# Nanobody edits against a DUF5615 domain-containing protein

Target, from Gammaproteobacteria: MKLLLDENLSPRLPALLGDLYPGSQQVEQAGLRGATDSVVWEYAKSGGYVLVSKDNDFRQRSFQYGAPPKVVWLSVGNGGTSLILRLLRASRDEIEAFVAMPEAALLILSARPSHDANQG

Starting nanobody binder (both chains numbered sequentially): QVQLVESGGGLVQAGGSLRLSCAASGFTFDVWRMEWYRQAPGKEREGVARITYDGHGTRYADSVKGRFTISRDNAKNTVYLQMNSLKPEDTAVYYCNVLVLVSAGVKVYYWGQGTQVTVSA

All structures and outcomes here are computed, not measured, with each effect inferred by comparing predicted interfaces.

## The CDR3 strand and tip

With L99Y+Y110P, does the binder hold the target differently? In its CDR3 loop, Leu99 grazes target Ile108, and Tyr110 rests against target Met101, Glu103 and Ala104.

Prediction: Yes, far more weakly, so the starting design remains the incumbent, the best so far. No reliable pose emerges. Proline, lacking a backbone NH, may disrupt the strand that pairs with the target.

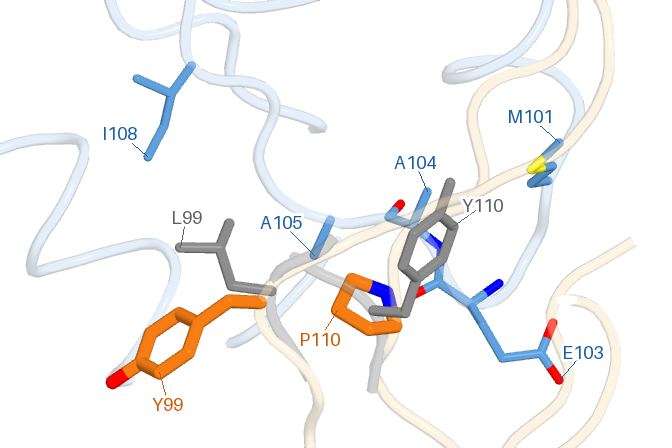
L99Y+Y110P, overlaid on the earlier pose near target Ile108, Met101, Glu103 and Ala104, with old side chains gray, new ones orange and target residues blue. Here and below, any dashes link polar atoms that lie close in one sampled model; the text counts only contacts that most of the models share.

Does G105S+Y109S retain, exceed or fall short of the incumbent's binding? Binder Gly105 makes a backbone hydrogen bond with target Ser110, while binder Tyr109 lies against target Phe63, Leu106 and Ile108.

Prediction: It falls short. Backbone bonds survive, but of those three target residues the new serine at 109 touches only Leu106, probably leaving a hydrophobic patch uncovered.

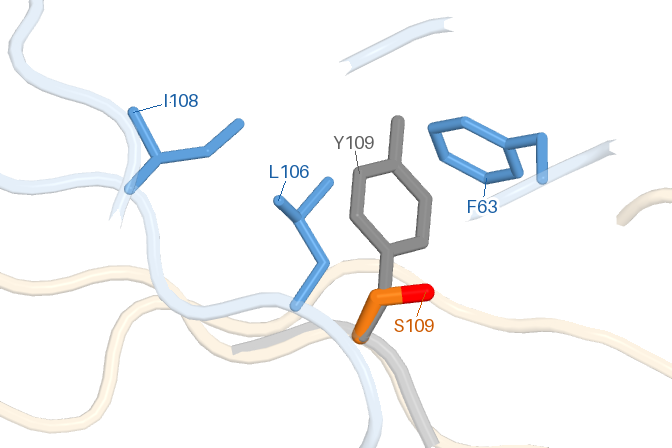
Y109S beside target Phe63, Leu106 and Ile108.

After G105T+V106M, does binding drop? Alongside Gly105, binder Val106 contacts target Glu94, Leu107 and Leu109.

Prediction: Yes, it drops. Threonine keeps the backbone bond, but methionine trades target Leu107 for Ser91, and binder Ser103 loses its hydrogen bond to target Glu94. The longer chain may fit poorly.

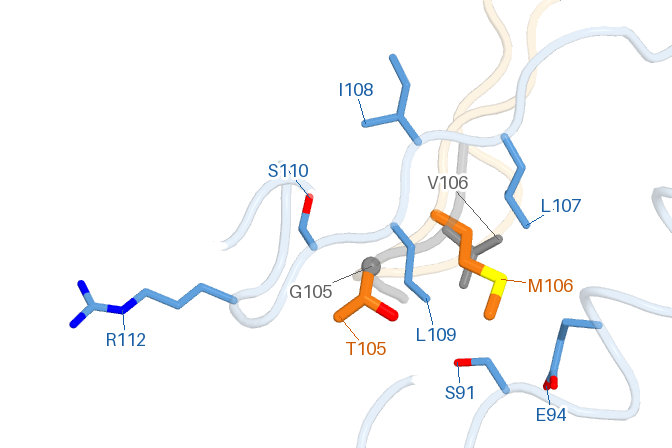
G105T+V106M near target Ser91, Glu94, Leu107 and Ser110.

Does A104S+G105H bind more tightly than the incumbent? Binder Ala104 has no lasting contact, and Gly105 offers only its backbone.

Prediction: Yes, more tightly, and it becomes the incumbent. Serine bonds backbone to backbone with target Ser114. Histidine reaches target Leu87 and Pro113 and adds a hydrogen bond to the target's Ser110 backbone. Either edit could help anchor the tip.

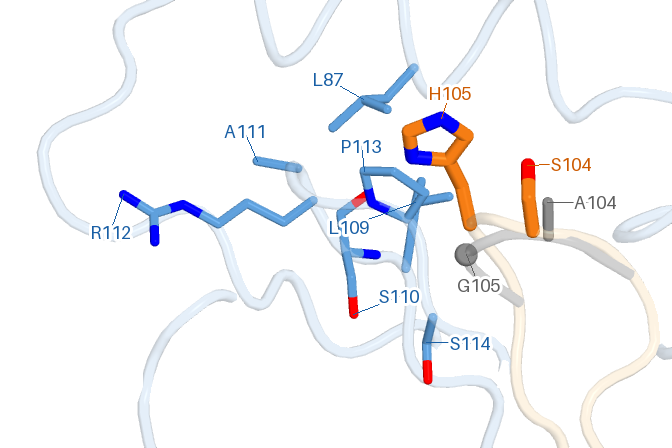
A104S+G105H near target Leu87, Ser110, Pro113 and Ser114.

## The flanks of CDR3

Does Y53S+Y110E gain or lose affinity? Binder Tyr53, in CDR2, has no stable contact, whereas Tyr110 covers target Met101, Glu103 and Ala104.

Prediction: It loses heavily, and no dependable pose forms. Glutamate may be repelled by target Glu103, besides lacking the ring's packing surface.

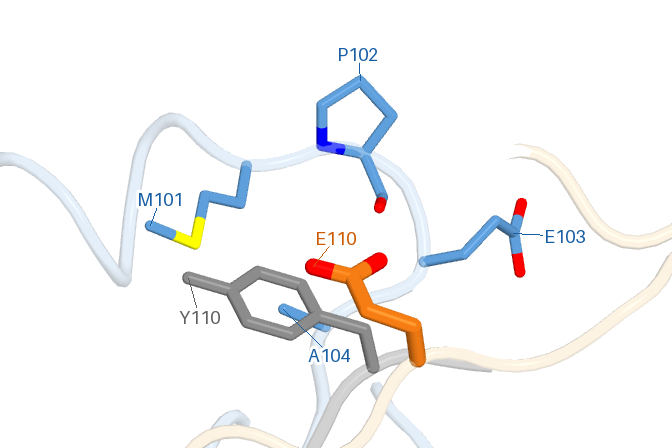
Y110E near target Met101, Glu103 and Ala104.

Does L101R+Y109L change the binder's hold? Binder Leu101 touches target Ser114 and His115, and Tyr109 covers target Phe63, Leu106 and Ile108.

Prediction: Yes, it holds better, and both edits carry forward. Arginine adds hydrogen bonds to the backbone of target Ser114 and Asp116, plausibly securing that loop. Leucine keeps target Phe63 and Leu106 covered, while binder Leu99 takes over Ile108.

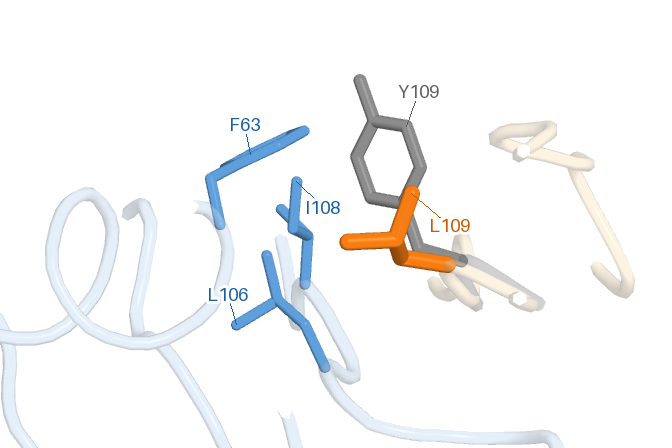
Y109L beside target Phe63, Leu106 and Ile108.

How does V106L+Y110R compare with the incumbent? Binder Val106 now touches target Glu94 and Leu107, and Tyr110 keeps its three partners.

Prediction: It falls far short. Without a trustworthy pose, contacts cannot explain why, though Tyr110 is again missing.

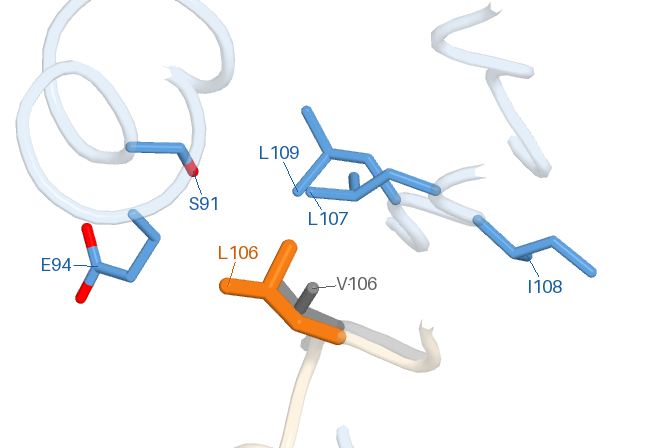
V106L near target Glu94, Leu107 and Leu109.

Does binding go down after S103R+Y110E? Binder Ser103 hydrogen-bonds to target Glu94, and Tyr110 sits by target Glu103.

Prediction: Yes, steeply. Arginine forms a salt bridge with Glu94, but the new glutamate only skims tyrosine's former partners. Lost packing may outweigh the added charge pair.

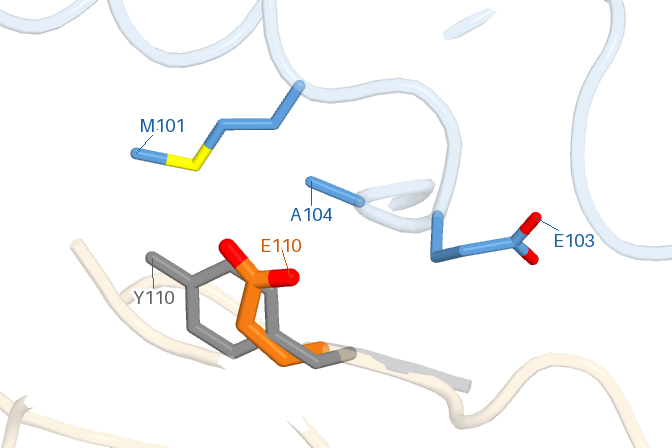
Y110E beside target Met101, Glu103 and Ala104.

## The target's C-terminal loop and Glu103 patch

Is V31F+S104N a tighter binder? Binder Val31, in CDR1, touches target Ala117, while Ser104 contacts target Pro113 and bonds with the backbone of Ser114.

Prediction: No, it is weaker. Phenylalanine makes only glancing contact, asparagine loses the backbone bond, and binder Arg101 releases target His115 and Asp116. The larger side chains may displace this loop.

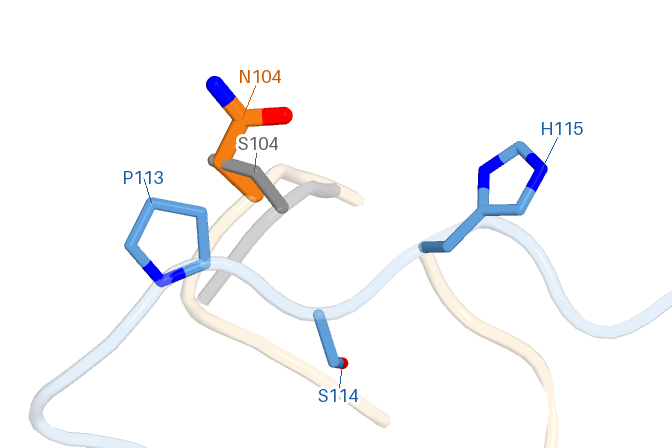
S104N near target Pro113, Ser114 and His115.

Does affinity rise or fall with S104E+Y110K? Binder Ser104 holds the target's Pro113 and Ser114, and Tyr110 its Met101, Glu103 and Ala104.

Prediction: It falls sharply. Lysine forms a salt bridge with target Glu103 but leaves Ala104, and glutamate loses the Ser114 bond. Charge pairing again seems insufficient.

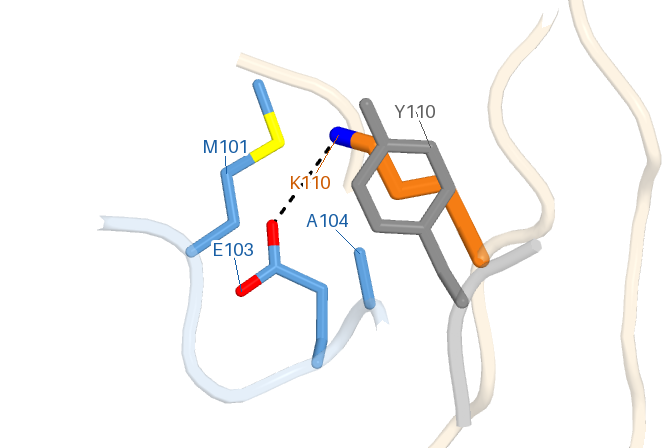
Y110K beside target Met101, Glu103 and Ala104.

Does Y53T+S103Y alter the grip? In this incumbent, binder Tyr53 reaches target Asn118 and Gly120, and Ser103 bonds to target Glu94.

Prediction: Yes, it weakens greatly. Threonine has no lasting contact, and the new tyrosine lies against Glu94 without the hydrogen bond. Binder Val31 and Trp32 also leave target Ala117, suggesting a wider shift.

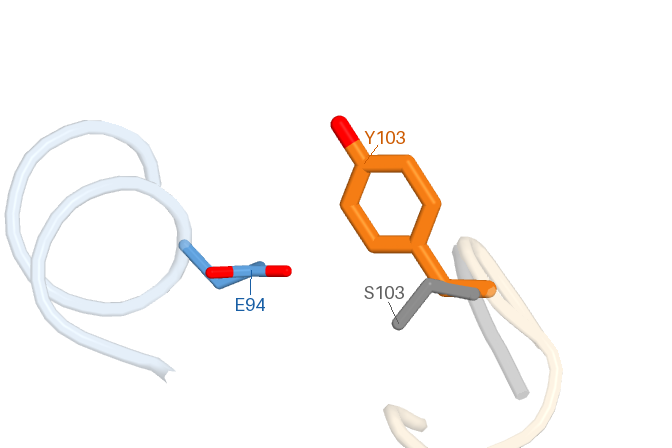
S103Y beside target Glu94.

Does Y53T+R101L match the incumbent's binding? Binder Tyr53 touches the target's tail, and Arg101 bonds to the backbone of target Ser114 and Asp116.

Prediction: No, it falls short. Threonine only brushes target Asn118. Leucine still touches Ser114, but its side chain cannot donate hydrogen bonds, a likely cost.

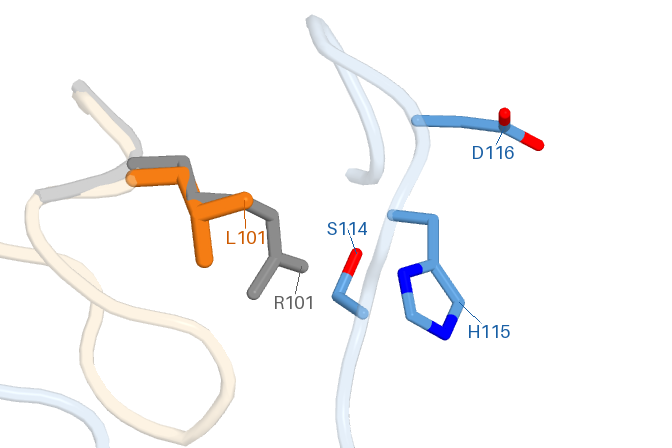
R101L near target Ser114, His115 and Asp116.

Is binding reduced by N97Y+Y110F? Binder Asn97 grazes target Phe63, and Tyr110 occupies its usual patch.

Prediction: Yes, greatly. Phenylalanine keeps all three of tyrosine's partners. Tyr97 packs against Phe63 and bonds to its backbone, but binder framework residues Glu44 and Arg45 lose, respectively, contact with target Tyr65 and a backbone bond with Gln64. Crowding or the missing hydroxyl at 110 could be responsible.

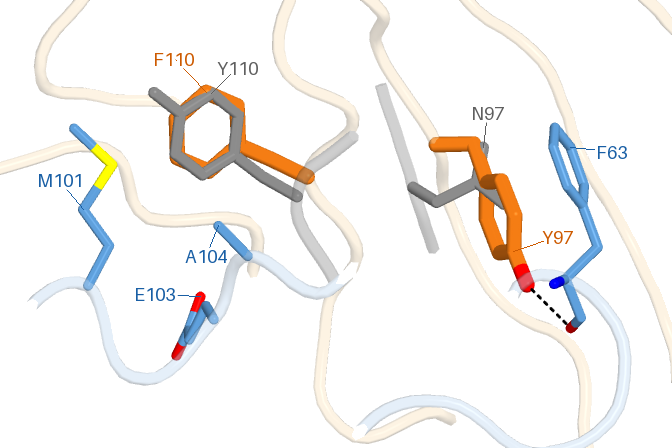
N97Y+Y110F near target Phe63, Met101, Glu103 and Ala104.

Does Y53N+R101V bind more tightly? Binder Tyr53 meets target Asn118 and Gly120, while Arg101 engages target Ser114, His115 and Asp116.

Prediction: No, less tightly. Asparagine finds no stable partner, and valine reaches only Ser114. As with leucine, losing arginine's hydrogen bonds probably matters.

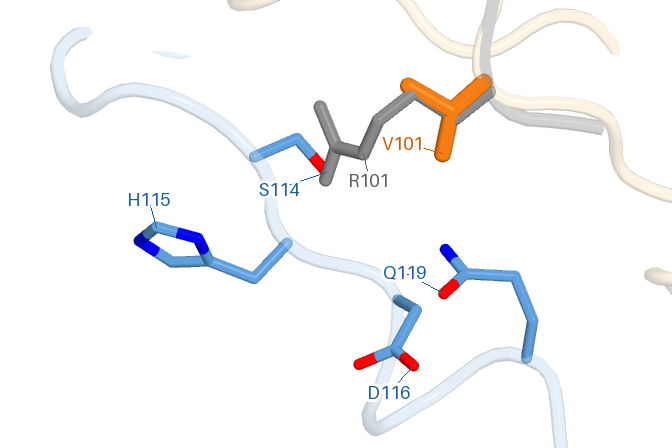
R101V near target Ser114, His115 and Asp116.

## Around target Leu107 and Pro113

Does Y53I+V108I gain or lose affinity? Binder Tyr53 contacts the tail, and Val108 nestles against target Phe98, Ala104 and Leu107.

Prediction: Neither; affinity is about the same, and the incumbent stays. Ile108 keeps target Phe98 and Leu107, while Ile53 loses the tail. Binder Tyr53 thus looks dispensable, which points toward the edits at 101 and 103 in the earlier losses.

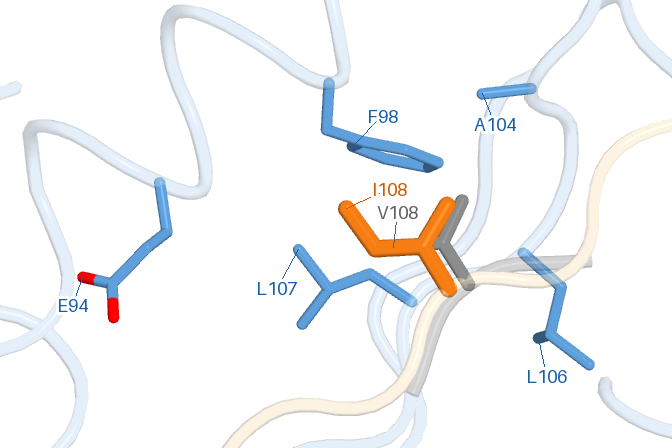
V108I beside target Phe98, Ala104 and Leu107.

Does the hold change with V106Y+Y110V? Binder Val106 contacts target Glu94 and Leu107, and Tyr110 spans target Met101, Glu103 and Ala104.

Prediction: Yes, it is far weaker. The new tyrosine trades target Leu107 for Leu109, and the new valine misses Met101. Too much bulk at one site and too little at the other may both contribute.

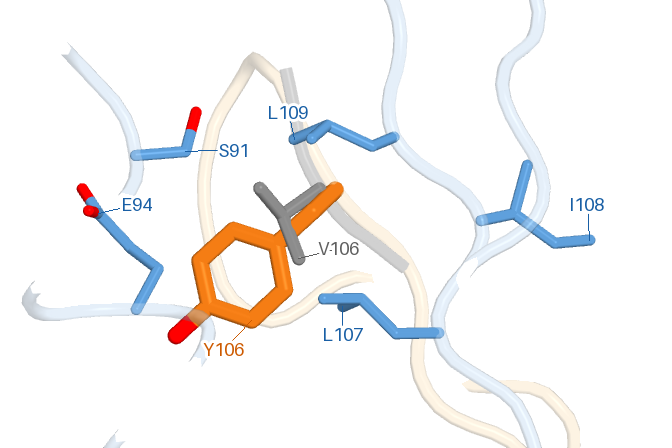
V106Y near target Glu94, Leu107 and Leu109.

Does H105N+V108A retain the incumbent's binding? Binder His105 bonds to target Ser110 and rests on Pro113, while Val108 fills the space by target Phe98 and Leu107.

Prediction: No, it falls far short. Asparagine keeps the hydrogen bonds but loses Pro113, and alanine scarcely reaches target Leu106 and Leu107. Reduced packing is the likely cause.

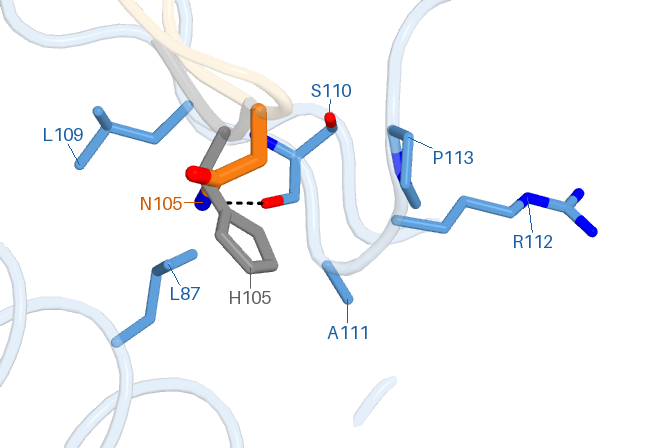
H105N near target Ser110 and Pro113.

After H105F+V106I, does binding go down? Binder His105 engages target Ser110 and Pro113, and Val106 touches target Glu94 and Leu107.

Prediction: No, it goes up, and both edits are kept. Phenylalanine gives up histidine's extra hydrogen bond but lies across target Ala111, Arg112 and Pro113. Isoleucine adds target Leu109 while keeping Leu107, and binder Arg101 gains a salt bridge with target Asp116. Broader packing seems to outweigh the lost bonds, including binder Ser103's to target Glu94.

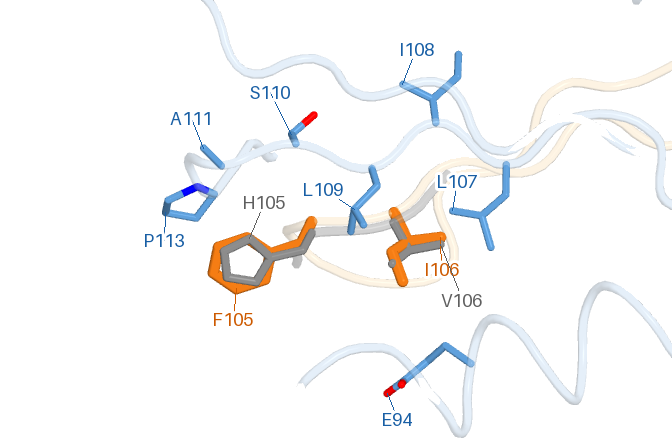
H105F+V106I near target Glu94, Leu107, Leu109, Ala111 and Pro113.

## The whole interface

This variant is the overall best. It differs from the start by L101R+A104S+G105F+V106I+Y109L and is predicted to bind far better, with a confidently modelled interface.

Final binder: QVQLVESGGGLVQAGGSLRLSCAASGFTFDVWRMEWYRQAPGKEREGVARITYDGHGTRYADSVKGRFTISRDNAKNTVYLQMNSLKPEDTAVYYCNVLVRVSSFIKVLYWGQGTQVTVSA

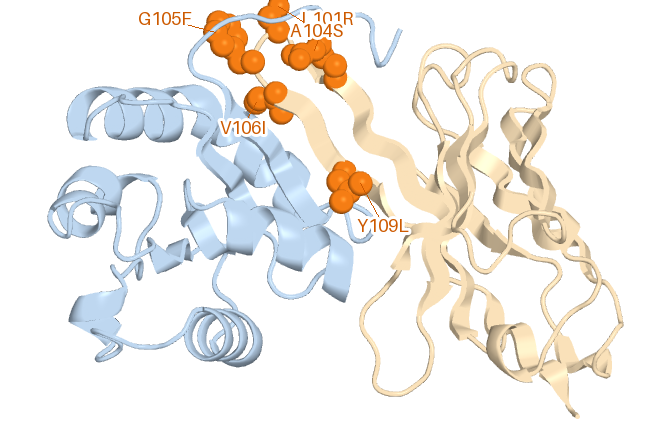
The final complex, with the target pale blue, the binder pale orange and side chains that differ from the start as orange spheres.

The predictions favor a CDR3 that pairs its backbone with the target strand from Ala105 to Ser110, supported by framework Glu44, Arg45 and Trp111 at the target's Phe63 to Tyr65 helix. Because edits always came in pairs, individual preferences remain inferences.

On the binder, the favored choices are arginine at 101 for target Ser114 and Asp116, small serines at 103 and 104, and a ring at 105 against target Pro113. Hydrophobic side chains line the strand: isoleucine or valine at 106 and 108 around target Leu107, and leucine or tyrosine at 109 over target Phe63 and Leu106. Tyr110 is best kept, since every variant replacing it is predicted to bind far worse.

The predictions discourage shrinking binder positions 108 or 109 to alanine or serine, adding bulk at 97 or 103, and giving up packing for a salt bridge.